# A nanobody on the strands and helix of an AbrB/MazE/SpoVT family protein

The nanobody covers a surface of strands and neighbouring helix, where acidic side chains lie among leucines. This surface belongs to an AbrB/MazE/SpoVT family DNA-binding domain-containing protein from the Bacteroidota/Chlorobiota group.

Target: MSQRRGMLIKNVAERPLTIRLQSRVLKMEAGDEVLITSEEVRDPTLRDNLQLRTIAVVRPATDEEDETLAQELADSRS

Starting nanobody: QVQLQESGGGLVQPGGSLRLSCAASGFTFNRFIMNWVRQAPGEGREWVSSITSRSGLTYYADSVKGRFTIARDNVKNTLYLLMDSLKSDDTAVYYCARSSLFSIRSPGNLDSWGQGTQVTVSS

Folding the sequences together gives this model.
Amino acid sequence: MSQRRGMLIKNVAERPLTIRLQSRVLKMEAGDEVLITSEEVRDPTLRDNLQLRTIAVVRPATDEEDETLAQELADSRS
Amino acid sequence: QVQLQESGGGLVQPGGSLRLSCAASGFTFNRFIMNWVRQAPGEGREWVSSITSRSGLTYYADSVKGRFTIARDNVKNTLYLLMDSLKSDDTAVYYCARSSLFSIRSPGNLDSWGQGTQVTVSS
């Protein structure tokens, strides 16, 4: 299987959103952009928000962004 | 215990430059994403720039791209913002802030703030 990439996502609703992923809670004001991991891209709650069009994908994460985010989240878990 | 102290603000003419500093203590500085946020009079807070803890990835608001440079010194526990080509729209109180999670353009995820330093660009 090809390696999946993270994404930069944006709150495109006209209101604040709280998105409760398995990994963490994202609190996004209108227009906020957040980098998410390849695992978080597959989260059912994220997919629900994509289907509702409350969030949109801006672009894929770069390889360096993926690596850095994964390390930062792993460090906070340990 | 987290302490963030900004300095380096002042009065400058349009087109001028300033370097802001933020001294950090009370936490392991090199493990946190650090940010600059600004607030103009009568306005909400505007995210300006972020820098990651380890890789040195940097991010900028569109309004400051090409003019501002964020940097950090993990030995001295100091965050910097080098501001060039200043415009009157840059007049604001500038805050150093620590992220609670990896975020870009998202001041709602900043959990610790300094007291701010005033930057005034005279028209």

All structures and outcomes here are computed predictions, and none comes from an experiment. Numbering runs sequentially along each chain, without an antibody scheme. Mutated residues belong to the binder, and their contact partners to the target. Each step modifies the parent, the best design so far.

## The strands and the adjoining helix

Problem 1. Arg54 grazes the target helix, Ile104 pairs backbones with target Glu33, and Arg105 forms a salt bridge to that glutamate. With p.Arg54Ala, p.Ile104Asn and p.Arg105Lys, does the predicted hold change?

Solution. Yes, it loosens, and no reliable pose emerges. Lysine keeps the charge but may not reproduce arginine's contacts, although any of the three mutations could be responsible.

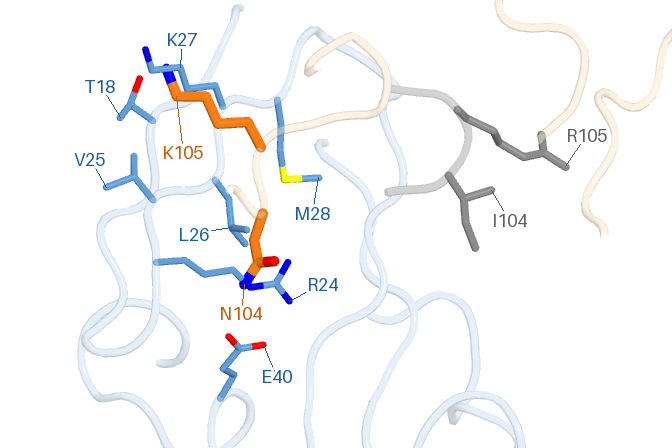
Mutations p.Ile104Asn and p.Arg105Lys are laid onto the parent's pose, old side chains gray and new orange, with target residues including Arg24 to Met28 in blue. The close-ups each come from a single predicted structure, whose polar contacts are dashed; the text follows the consensus of the predictions, so the two can differ.

Problem 2. Pro107 in CDR3 lightly touches target Asp32. Is the p.Pro107Ile version predicted to be a better binder?

Solution. Yes, it is better in the prediction and becomes the parent. The Ile107 backbone hydrogen-bonds to Asp32, plausibly because replacing proline frees a backbone NH.

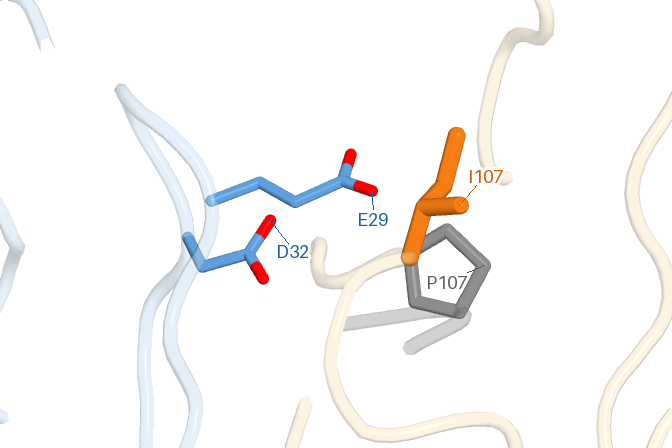
Mutation p.Pro107Ile appears beside target Glu29 and Asp32.

Problem 3. Gly56 has no steady partner, Ser106 rests against target Asp32, and Gly108 bonds to Asp32 through its backbone. State whether p.Gly56Ser, p.Ser106Pro and p.Gly108Leu together are favourable for predicted binding.

Solution. Unfavourable. Ser56 grazes target Thr68, Pro106 only brushes Asp32, and Leu108 lies against Lys27, Met28 and Glu29. The added packing apparently cannot repay a looser grip on Asp32.

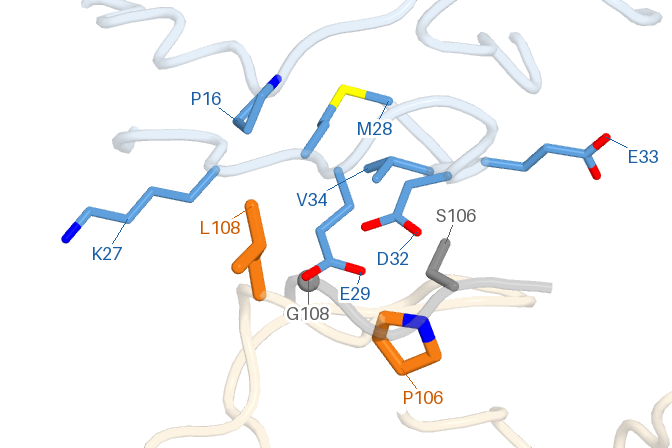
Mutations p.Gly108Leu and p.Ser106Pro appear with target Lys27, Met28, Glu29 and Asp32.

## CDR2 and the helix

Problem 4. Ser53 hydrogen-bonds to target Glu72, Gly56 lacks a lasting contact, and Leu57 leans on Glu64, Glu65 and Thr68. With p.Ser53Gly, p.Gly56Asp and p.Leu57Phe, is the nanobody expected to bind more or less avidly?

Solution. Far less avidly, with no dependable placement in the model. Extra negative charge near an acidic helix may contribute, as may the bulky ring.

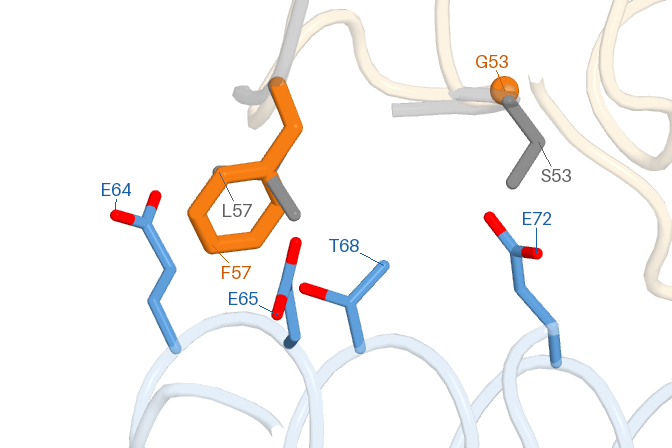
Mutations p.Leu57Phe and p.Ser53Gly are overlaid on the parent's pose near target Glu64, Glu65, Thr68 and Glu72.

Problem 5. Leu57 sits against target Glu64, Glu65 and Thr68. Weaker or stronger: the binder with p.Leu57His?

Solution. Weaker, as modelled. His57 hydrogen-bonds to Glu64 and Thr68, but both it and binder Tyr59 lack the former packing against Glu65. That fit seems worth more than the new bonds.

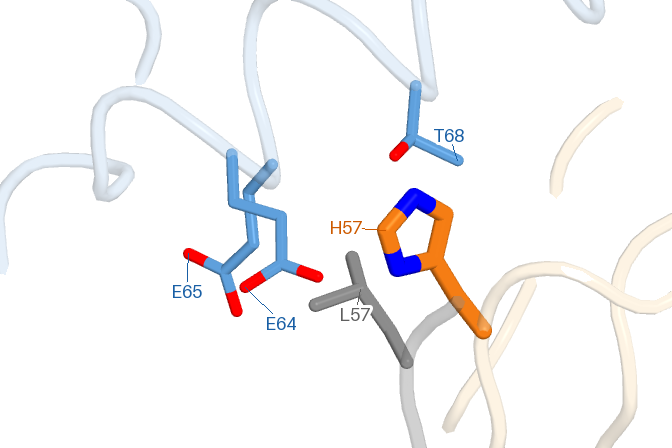
Mutation p.Leu57His appears with target Glu64, Glu65 and Thr68.

Problem 6. Ser53 bonds to target Glu72 through both backbone and side chain. Does p.Ser53Ala weaken predicted binding?

Solution. No, it is about unchanged, and the parent stays. Ala53 keeps the backbone bond and nestles against Glu72, suggesting that the hydroxyl is dispensable.

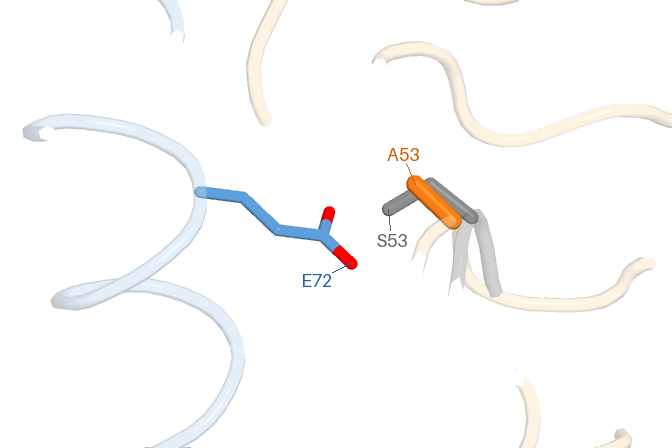
Mutation p.Ser53Ala appears beside target Glu72.

## Across helix and strands

Problem 7. Binder Ile33 brushes target Glu72, Thr52 rests on Thr68, and the Gly108 backbone bonds to Asp32. If we swap in p.Ile33Asn, p.Thr52Arg and p.Gly108Asn, does the binder hold on differently?

Solution. Yes, its predicted hold is far weaker, and the pose is uncertain. Arginine may crowd Thr68, but its effect cannot be separated from the others.

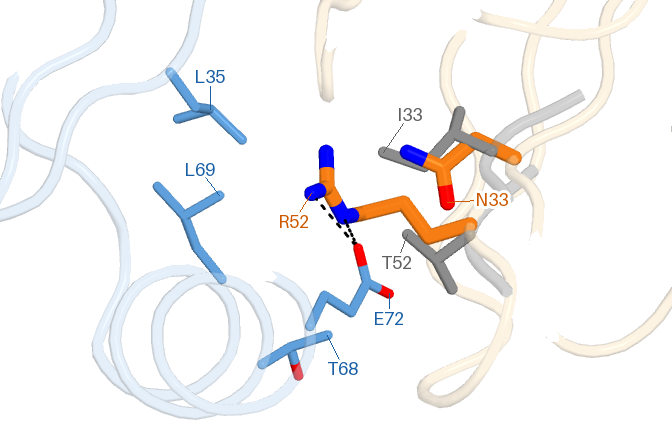
Mutations p.Thr52Arg and p.Ile33Asn appear with target Leu35, Thr68, Leu69 and Glu72.

Problem 8. Arg31 skims target Asp75 and Ser78, Tyr59 packs against and hydrogen-bonds to Glu65, and Gly108 bonds to Asp32. Do p.Arg31Lys, p.Tyr59Lys and p.Gly108Tyr make a better binder?

Solution. No, a far poorer one is predicted, without a trustworthy pose. Losing the ring at 59 or filling the space at 108 could each explain this.

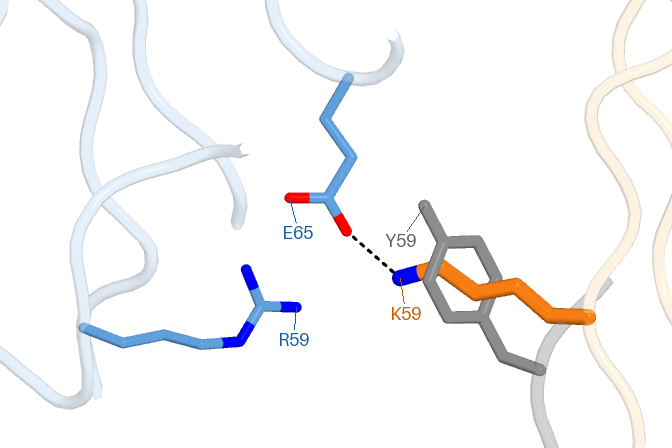
Mutation p.Tyr59Lys appears with target Arg59 and Glu65.

Problem 9. Asn109 lies against target Lys27 and hydrogen-bonds to its backbone. State whether p.Asn109Gly is favourable or unfavourable for predicted binding.

Solution. Neither; it looks neutral, and the parent keeps asparagine. Gly109 bonds backbone to backbone with Lys27, which probably compensates for the missing side chain.

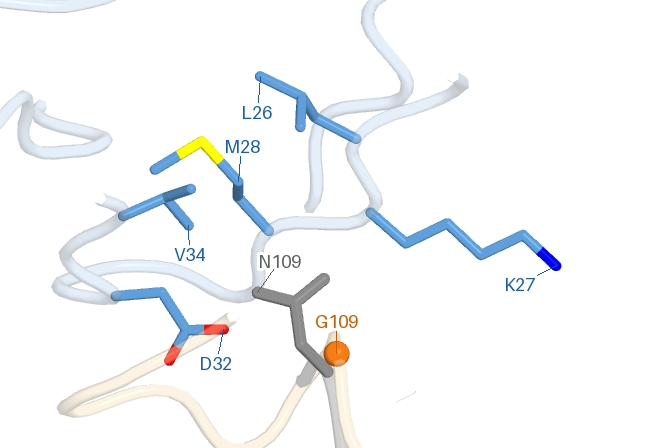
Mutation p.Asn109Gly appears with target Leu26, Lys27 and Met28.

Problem 10. Gly56 has no stable contact, Tyr59 bonds to and rests on target Glu65, and Ser103 grazes Val34. With p.Gly56Tyr, p.Tyr59Phe and p.Ser103Ala, is predicted binding more or less avid?

Solution. Less avid. Tyr56 finds no steady partner, Ala103 brushes target Arg24, and Phe59 keeps the packing but loses the hydrogen bond. The missing hydroxyl is a plausible cause, though it is not tested alone.

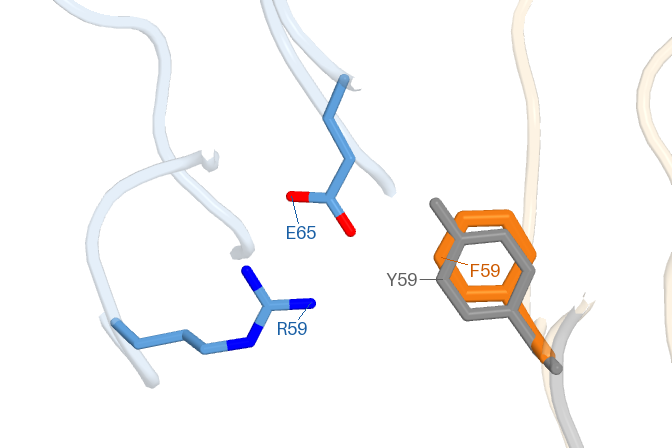
Mutation p.Tyr59Phe appears with target Arg59 and Glu65.

## CDR3 along the strands

Problem 11. Gly108 makes a backbone hydrogen bond to target Asp32. Weaker or stronger: the binder with p.Gly108Gln?

Solution. Far weaker in the prediction, with no reliable pose. This lone mutation suggests that the loop needs glycine's small size or backbone freedom, consistent with the losses in variants carrying leucine, asparagine or tyrosine here.

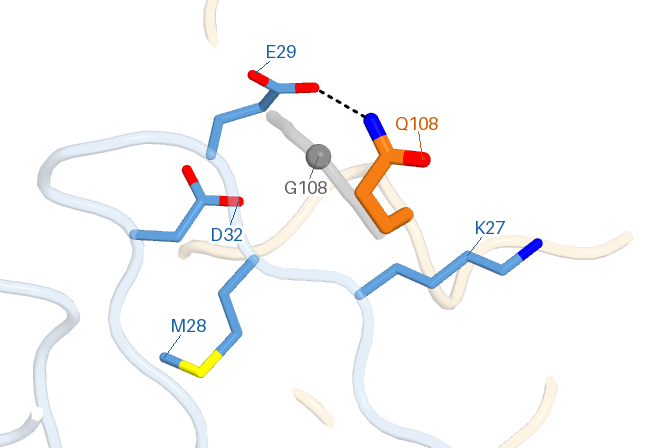
Mutation p.Gly108Gln appears with target Lys27, Met28, Glu29 and Asp32.

Problem 12. Asn109 hydrogen-bonds to the backbone of target Lys27. Does p.Asn109Phe make a weaker binder?

Solution. Yes, weaker as computed. Phe109 contacts target Leu26, Lys27, Met28 and Val34, and binder Arg31 gains packing against Asp75. However, the Lys27 hydrogen bond disappears. Asparagine and glycine both supply it, so it probably matters more than extra packing.

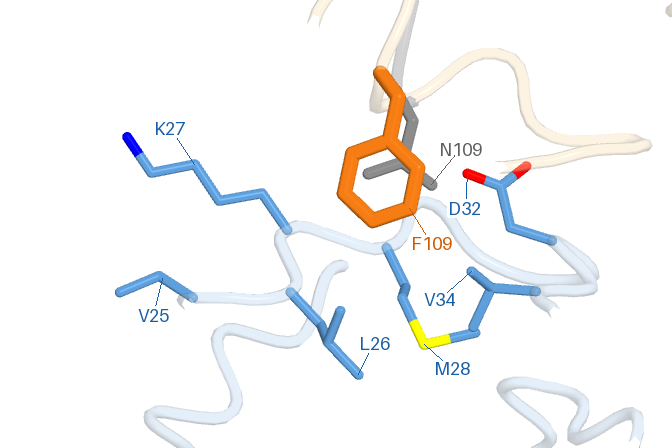
Mutation p.Asn109Phe appears with target Leu26, Lys27, Met28 and Val34.

## Where strands meet helix

Problem 13. Leu101 lies against target Arg24 and Leu26, Phe102 rests on Leu69, and Ser103 skims Val34. With p.Leu101Tyr, p.Phe102Leu and p.Ser103Arg, does the predicted hold change?

Solution. Yes, it weakens. Tyr101 contacts Arg24 and Leu73 but leaves Leu26. Leu102 meets Leu35 and bonds through its backbone to Glu72, while Arg103 only brushes Lys27 and Glu33. These mixed changes give no clear explanation.

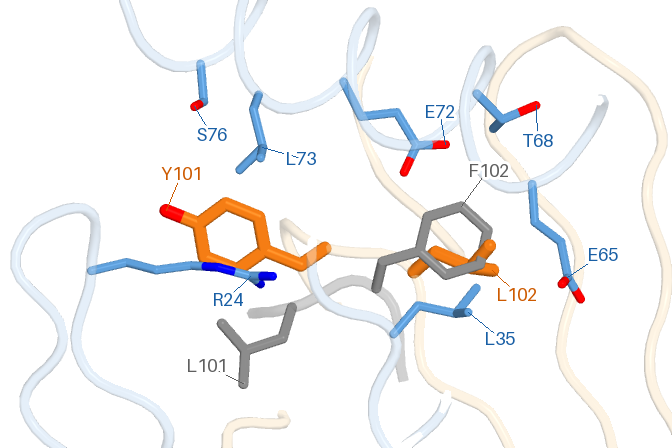
Mutations p.Phe102Leu and p.Leu101Tyr appear with target Arg24, Leu35, Glu72 and Leu73.

Problem 14. Binder Ile33 grazes target Glu72, Leu101 contacts Arg24 and Leu26, and Phe102 contacts Leu69. Do p.Ile33Asp, p.Leu101Trp and p.Phe102Leu make a better binder?

Solution. Yes, a far better one is predicted, and it becomes the parent. Trp101 spans target Arg24, Leu26, Glu72 and Leu73, while Leu102 repeats its contacts from step 13. The gain comes although binder Asp33 sits near like-charged Glu72, Ser53 loses its Glu72 bonds, and Leu57 leaves Thr68. Tryptophan's broad ring bridging strand and helix is the likeliest reason, but no step isolates it.

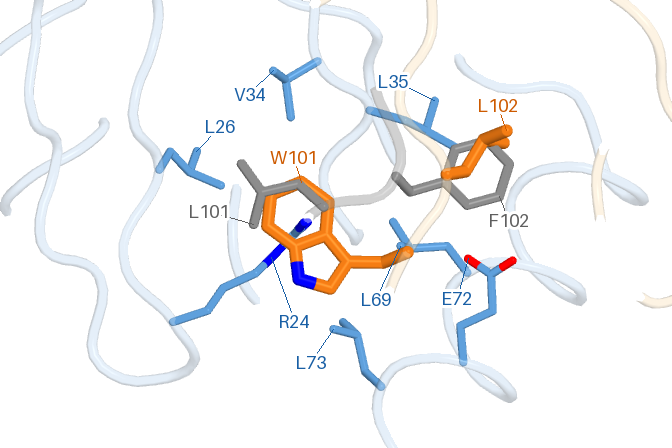
Mutations p.Phe102Leu and p.Leu101Trp appear with target Arg24, Leu26, Leu35, Glu72 and Leu73.

Problem 15. Ser55 hydrogen-bonds to target Thr68, Trp101 bridges strand and helix, and Ser106 hydrogen-bonds to Asp32. State whether p.Ser55Asn, p.Trp101Gln and p.Ser106Asp together are favourable for predicted binding.

Solution. Strongly unfavourable, and the model finds no convincing pose. Glutamine lacks the ring's nonpolar surface, and Asp106 may repel target Asp32.

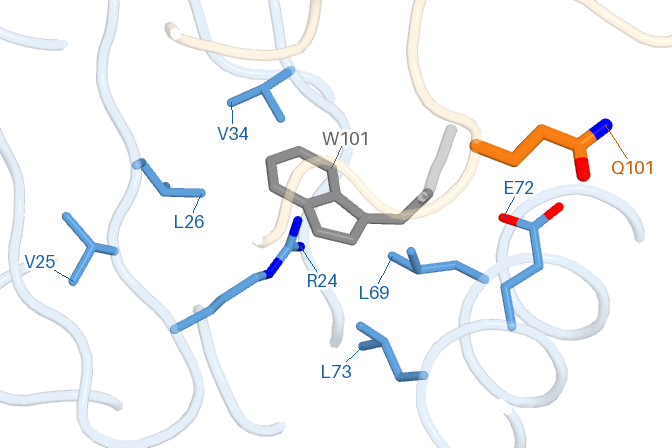
Mutation p.Trp101Gln appears with target Arg24, Leu26, Glu72 and Leu73.

Problem 16. Trp101 covers target Arg24, Leu26, Glu72 and Leu73, Ile104 rests on Leu8, and Arg105 holds Glu33 by backbone pairing and a salt bridge. With p.Trp101Asp, p.Ile104Tyr and p.Arg105His, is predicted binding more or less avid?

Solution. Far less avid, with the placement unresolved. Aspartate probably suits the leucines poorly, and the shorter, mostly neutral histidine is unlikely to keep the salt bridge.

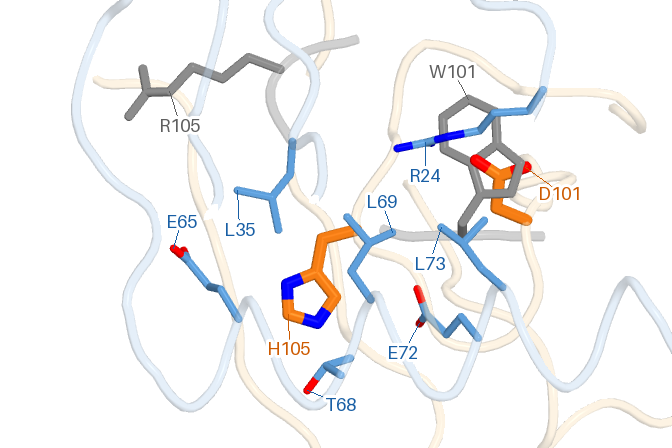
Mutations p.Trp101Asp and p.Arg105His are overlaid on the parent's pose with target Arg24, Leu35, Glu72 and Leu73.

## The whole interface

The best design carries p.Ile33Asp, p.Leu101Trp, p.Phe102Leu and p.Pro107Ile. It is predicted to bind far better than the start, with a confidently modelled interface.

Final nanobody: QVQLQESGGGLVQPGGSLRLSCAASGFTFNRFDMNWVRQAPGEGREWVSSITSRSGLTYYADSVKGRFTIARDNVKNTLYLLMDSLKSDDTAVYYCARSSWLSIRSIGNLDSWGQGTQVTVSS

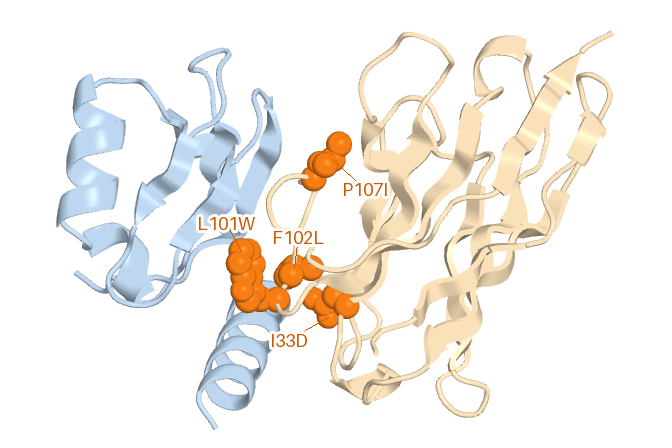
The final complex shows the target in pale blue and the binder in pale orange, with side chains that differ from the start as orange spheres.

In the binder's CDR3, the predictions favour a broad aromatic ring at 101, reaching target Leu26 and Leu73, alongside Leu102 against Leu35. They also favour positively charged Arg105 at target Glu33, backbone bonds from Ile107 and Gly108 to Asp32, and a hydrogen bond from position 109 to the Lys27 backbone. Along the helix, they favour binder Leu57 and Tyr59 against target Glu65, with small polar Thr52 and Ser55 at Thr68. The contribution of binder Asp33 remains unresolved.

The predictions argue against enlarging Gly108, trading the hydrogen bond at 109 for bulk, or putting histidine at 57. Less certainly, because the mutations come in groups, they also discourage glutamine or aspartate at 101 and replacing Arg105 or Tyr59.